Interviewer: The target is a cupin domain-containing protein, with this sequence: MGMYRIFAGSDGESHIEELKLADHPELGAMTNVSEVKVQEFEGTRNMPLHPLPERRLIIHLSGEVEITTSDGAKQIFRAGDVRLMDDVTGKGHAHVDLTPSEAVYIILTD

The starting minibinder is: DSLKDEDQFLKIMEKGLRIAIKIIKKKIKKSKGNNGDLKEKLRRLKKILKEVREERKEVKKEMKKKDKDGDA

Designer: Every structure and outcome here comes from prediction, and no affinity is measured.

Interviewer: What does L to R at binder position 17 do?

Designer: Computed binding goes down sharply. L17, on the first helix, rests against the target's I59, and with arginine there is no reliable placement for the binder. Burying a long, charged side chain on that nonpolar surface is probably too costly.

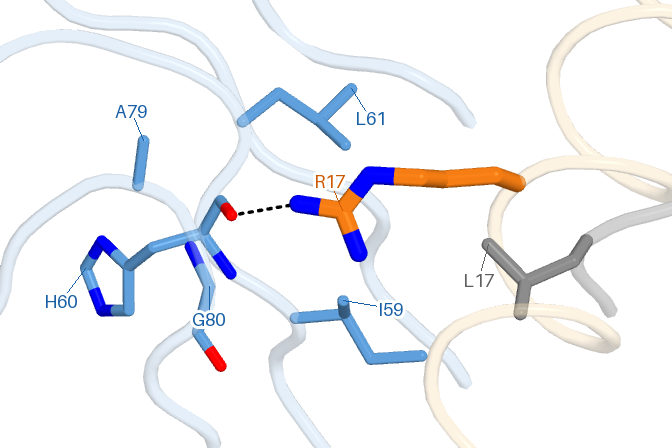
L to R at position 17 near target I59, H60 and L61, with the old side chain gray, the new one orange and target residues blue. In every panel, a dashed line is a polar contact in that particular model; some don't hold up in repeat predictions, and the text doesn't count them.

Interviewer: And L to Y at position 10?

Designer: Predicted binding is stronger, and this becomes the parent sequence. Both side chains touch target L21, which the broad ring may cover better. Binder R44 loses a hydrogen bond to the target's L61 backbone, so the contacts alone don't explain the gain.

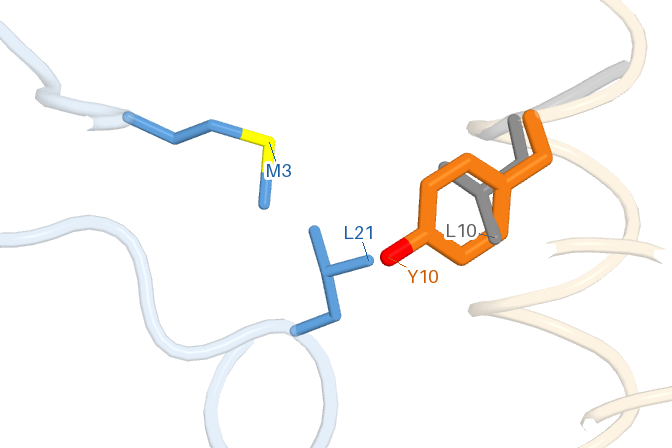
L to Y at position 10, beside target M3 and L21.

Interviewer: On the second helix, what about K to L at position 41?

Designer: It is predicted to be tolerated, with no real gain, so K41 stays. Lysine forms salt bridges with target E40 and E102, while leucine lies against L61 and E102. Nonpolar contact may make up for the lost charge pairing.

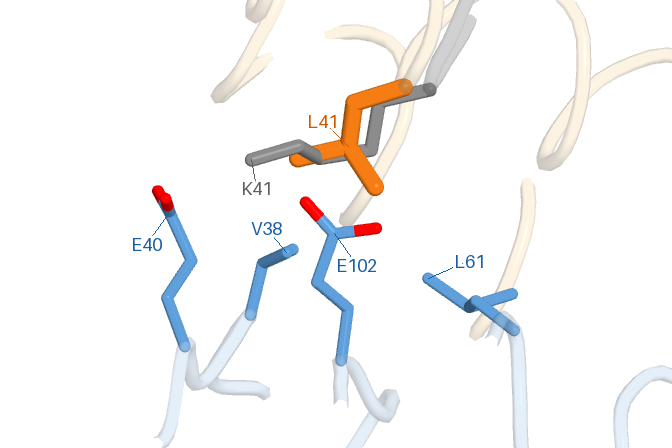
K to L at position 41, with target E40, L61 and E102.

Interviewer: Suppose we combine F to W at position 9, M to I at 13, K to F at 15 and L to M at 45?

Designer: Predicted binding is much weaker. F9 nestles among target M3, L19, L21, M30 and L57. Tryptophan keeps only L21 and L57 of these, adding L27 and L84, and may be too bulky to sit the same way. Position 13 loses target V82. Although F15 reaches target V33 and M45 adds V38, the set as a whole does not benefit.

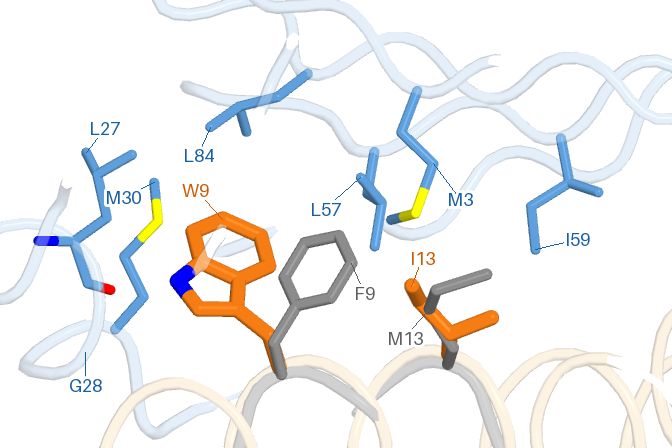
F to W at position 9 and M to I at 13, with target L27, M30, L57 and I59.

Interviewer: How about D to F at position 5, I to L at 19, I to Y at 23 and I to M at 24?

Designer: Computed binding drops steeply. F5 trades target P25 for L21, H24 and L27, L19 keeps target V36, and Y23 meets V38. But position 24 lets go of V38, and binder R44 loses its salt bridge to target E102. The larger side chains may shift the helices, though no single change can be blamed.

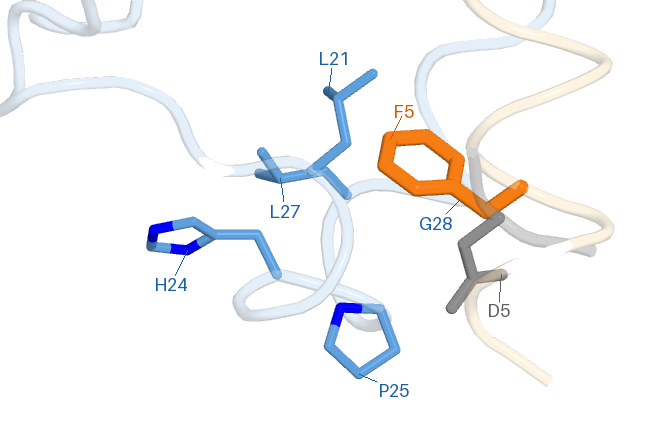
D to F at position 5, near target L21, H24, P25, L27 and G28.

Interviewer: What follows from Q to R at position 8, K to M at 15, D to K at 37 and R to H at 44?

Designer: The set is predicted to be very damaging. Position 8 loses its hydrogen bond to the target's M30 backbone, and the shorter, mostly neutral H44 gives up the salt bridge to target E102. M15 gains target V33, while K37 finds no lasting partner. The lost polar links may be responsible.

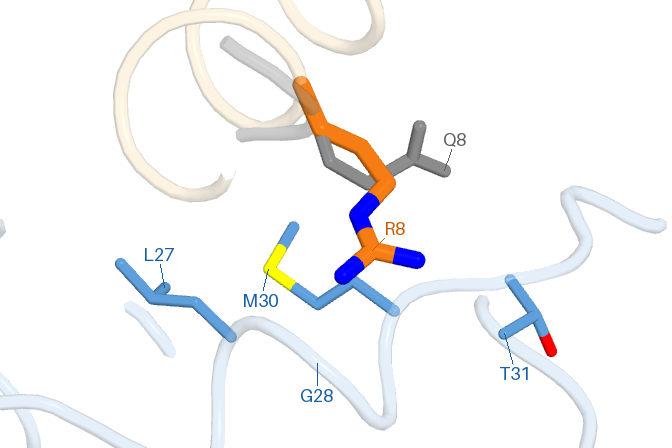
Q to R at position 8, beside target G28 and M30.

Interviewer: Take I to M at position 12, M to L at 13, K to Q at 41 and V to A at 52.

Designer: Predicted binding is far weaker, with no dependable bound structure. In the parent sequence, I12 touches target M30 and V33, M13 touches I59 and V82, K41 pairs with the two glutamates, and V52 grazes M1. Q41 removes a charge, but so does the tolerated leucine, so that alone is an unlikely explanation.

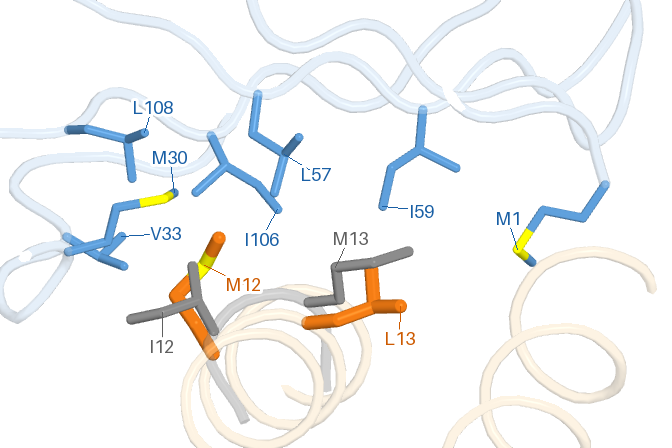
I to M at position 12 and M to L at 13, overlaid on the parent's pose near target M30, V33 and I59.

Interviewer: What of E to D at position 6, F to I at 9, I to V at 24 and E to F at 51?

Designer: Computed binding goes down. Of the target residues around F9, isoleucine retains only L21, suggesting that it underfills the site. Binder R44 also loses its salt bridge. V24 keeps target V38, D6 adds a hydrogen bond to the A22 backbone and F51 settles on M1, but these evidently don't compensate.

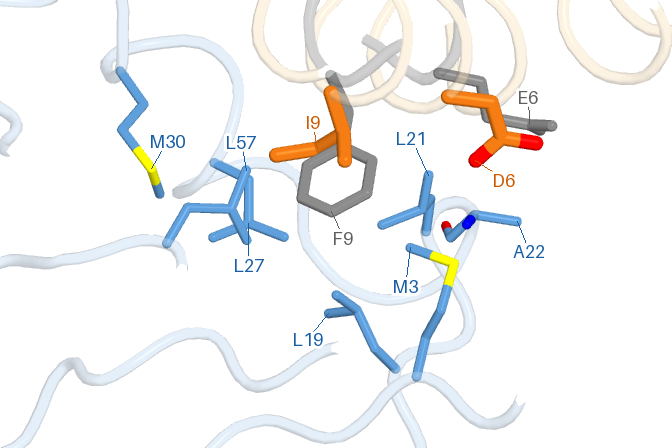
F to I at position 9 and E to D at 6, with target L21, A22, M30 and L57.

Interviewer: And S to K at position 2, Q to R at 8 and F to N at 9?

Designer: Together they are predicted to be severely damaging, and the binder's position becomes uncertain. S2 only brushes target A22, whereas Q8 supplies a hydrogen bond and F9 fills a hydrophobic site. Small, polar asparagine in that site is my main suspect.

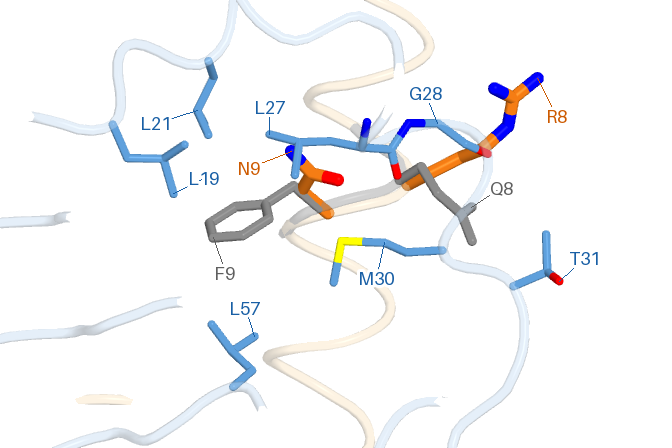
F to N at position 9 and Q to R at 8, overlaid on the parent's pose near target L21, G28 and M30.

Interviewer: What happens with just A to L at position 20?

Designer: Computed binding falls a long way, and no convincing complex forms. Binder A20 puts its methyl group against V104, on a target strand. There seems to be little spare room, so leucine probably pushes the helix away despite being hydrophobic.

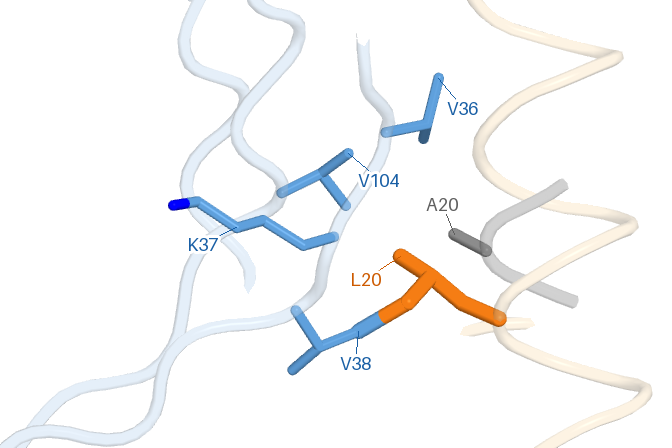
A to L at position 20, with target V36, V38 and V104.

Interviewer: Consider F to L at position 9, I to M at 19, A to N at 20 and E to D at 51.

Designer: Predicted binding is much weaker, without a trustworthy pose. The design removes the F9 ring, alters the contact of I19 with target V36, and puts a larger, polar group where A20 meets target V104. Any of these could hurt. E51 hardly reaches target M1, making it a less likely cause.

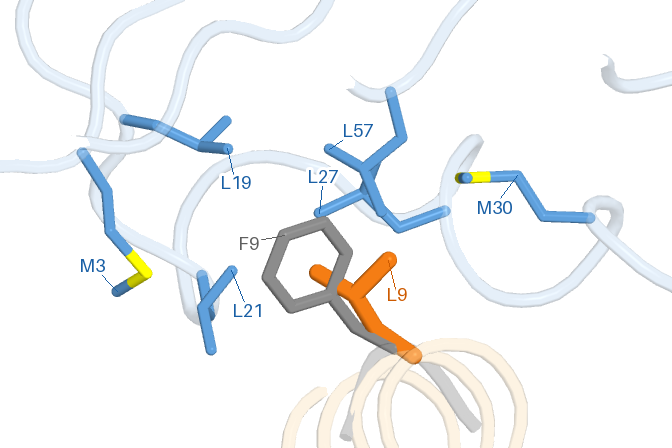
F to L at position 9, overlaid on the parent's pose among target L19, L21, M30 and L57.

Interviewer: How does the binder fare with D to L at position 5, E to F at 6, F to D at 9 and I to T at 48?

Designer: Computed binding plunges, leaving no credible placement. In the parent sequence, D5 touches target P25 and G28, E6 touches L21, and I48 touches I59 and G80. Threonine makes that last contact more polar, and aspartate brings a charge into the greasy site of F9, which is probably especially costly.

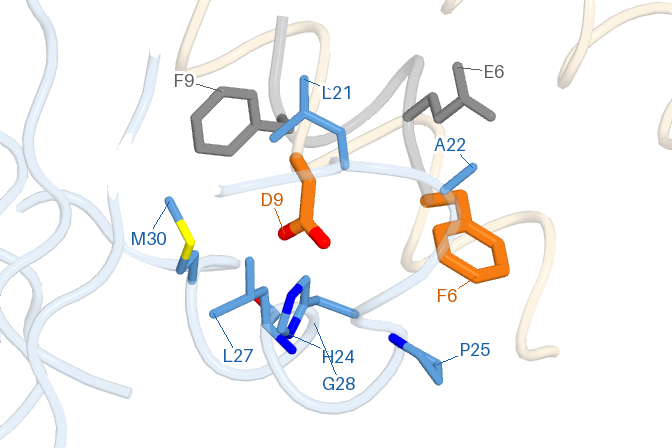
F to D at position 9 and E to F at 6, near target L21, L27 and M30.

Interviewer: What about I to L at position 12 alone?

Designer: Predicted binding is essentially unchanged, and I12 stays. Leucine keeps target M30 and exchanges V33 for L57 and L108, apparently an even trade between nonpolar neighbours.

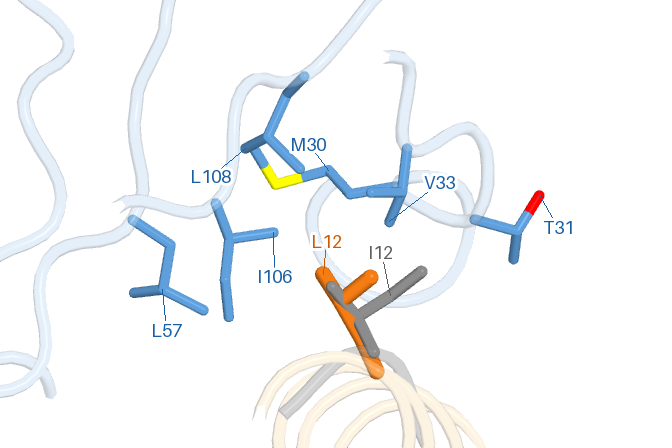
I to L at position 12, with target M30, V33, L57 and L108.

Interviewer: And F to L at position 9, I to Y at 12, A to N at 20 and L to I at 45?

Designer: That is predicted to be highly damaging, and the binder finds no settled position. It repeats the L9 and N20 pairing, which may again be the trouble. Tyrosine could also crowd target M30 and V33, and isoleucine reshapes the side chain facing target L61.

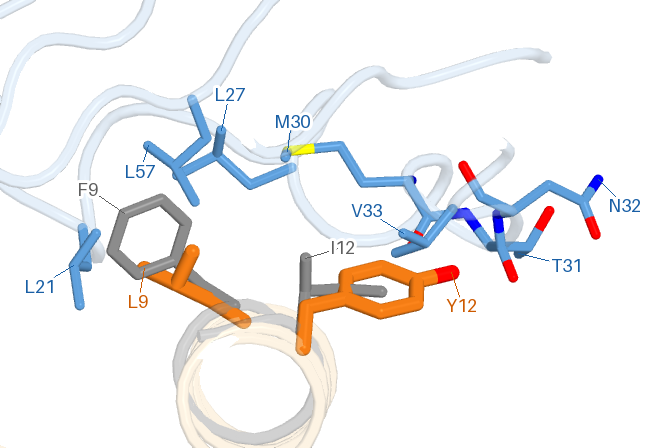
I to Y at position 12 and F to L at 9, overlaid on the parent's pose near target M30, V33 and L57.

Interviewer: Now E to Q at position 6, I to L at 12 and M to L at 13?

Designer: Computed binding goes up, and all three enter the parent sequence. Q6 still touches target L21, now without a charge. L12 keeps target M30 and L13 keeps I59, and both reach L57 while giving up V33 and V82 respectively. Since L12 alone makes little difference, the gain presumably needs at least one of the other changes.

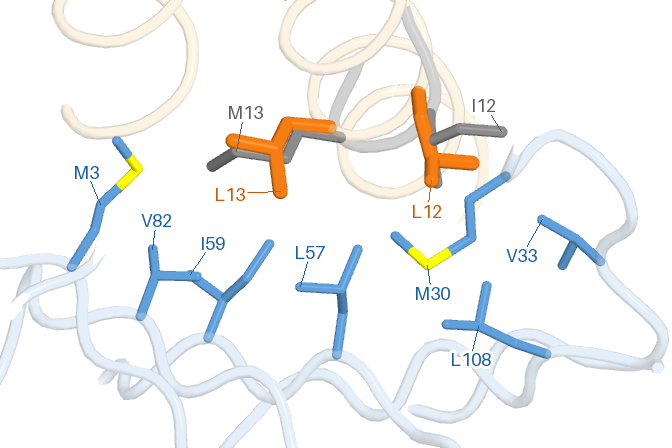
I to L at position 12 and M to L at 13, with target M30, L57 and I59.

Interviewer: What does D to E at position 67 do?

Designer: Computed binding holds level, so D67 remains. Neither side chain makes lasting contact with the target from this far end of the second helix, and the charge is the same.

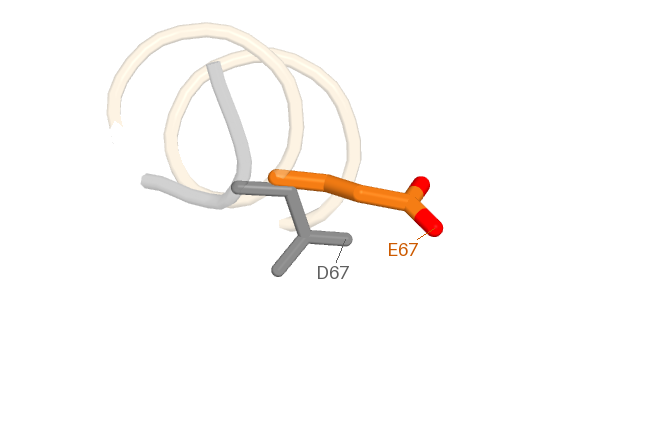
D to E at position 67, with no target residue near enough to draw.

Interviewer: How about Q to R at position 8, I to M at 23 and L to A at 45?

Designer: Predicted binding is weaker. R8 still touches target G28, M23 remains marginal beside V36 and V38, and A45 scarcely reaches L61. Binder F9, I24 and I48 lose target M30, V38 and I59 respectively, suggesting a looser fit along both helices.

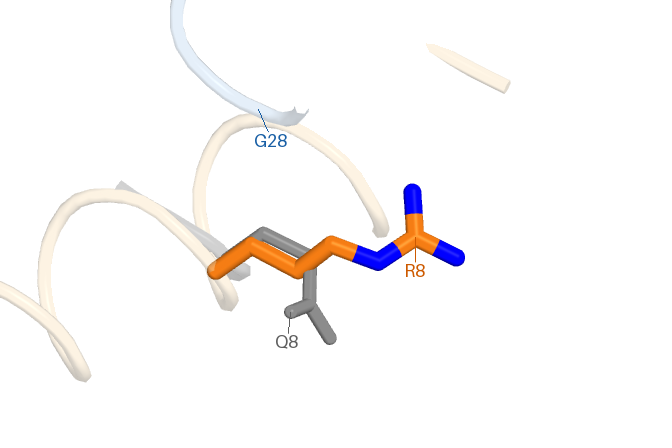
Q to R at position 8, beside target G28.

Interviewer: Suppose we take F to W at position 9, L to M at 12, L to F at 45 and E to V at 51?

Designer: Computed binding goes down heavily, and the bound arrangement is unresolved. Larger rings replace F9 in its cluster and L45 against target L61, so crowding is plausible. The design also alters the contact of L12 with target M30 and L57, and the faint one of E51 with M1.

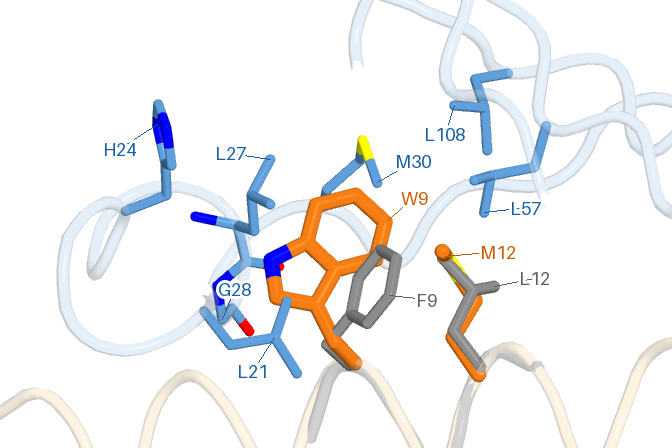
F to W at position 9 and L to M at 12, overlaid on the parent's pose near target L21, M30 and L57.

Interviewer: And S to N at position 2, D to R at 37, L to A at 45 and I to V at 48?

Designer: This is predicted to be advantageous, and all four are kept. Where S2 barely reached the target, N2 hydrogen bonds to the backbone of L21 and A22. R37 forms a salt bridge with target E40, which D37 would tend to repel. A45 keeps target L61, and V48 keeps G80 while trading I59 for L61. The smaller pair may let the helix sit closer, but A45 also appears in a weaker design, so its value may depend on its companions.

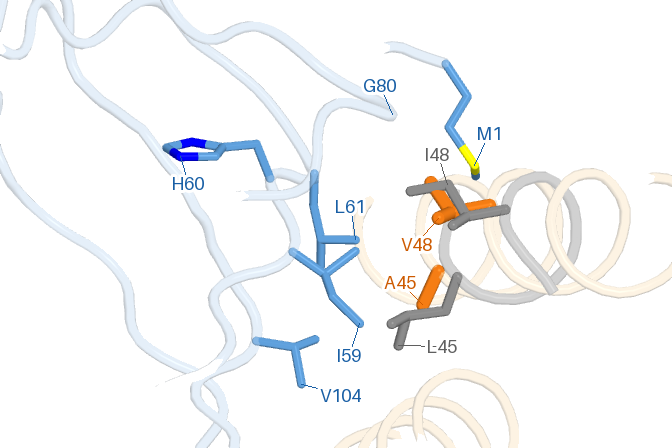
I to V at position 48 and L to A at 45, with target I59, L61 and G80.

Interviewer: Which design is best overall?

Designer: That last one, with predicted binding far stronger than at the start and a confidently modelled interface: DNLKDQDQFYKLLEKGLRIAIKIIKKKIKKSKGNNGRLKEKLRRAKKVLKEVREERKEVKKEMKKKDKDGDA

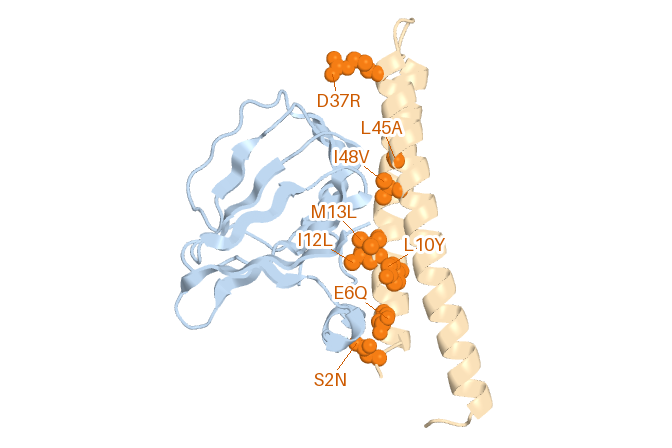
The final complex, with the target pale blue, the binder pale orange and side chains that differ from the start as orange spheres.

Interviewer: So what does this target want from a binder?

Designer: The predictions favor a well-fitted hydrophobic face on the first helix. Binder F9 sits among target L19, L21, L27, M30 and L57, and every design replacing it fares worse, though always with other changes present. Around it, they favor Y10 by target L21, leucines at 12 and 13 by L57, L17 on I59, tiny A20 against V104, and isoleucines at 19, 23 and 24 over V36 and V38.

On the second helix, the favored combination has small nonpolar residues at 45 and 48 by target L61, and positive ones at 37, 41 and 44 facing E40 and E102, although the charge at 41 is dispensable. N2 adds hydrogen bonds at the edge.

The predictions argue most directly against arginine at 17 and bulk at 20. More tentatively, they disfavor anything polar, smaller or larger at 9, and arginine at 8.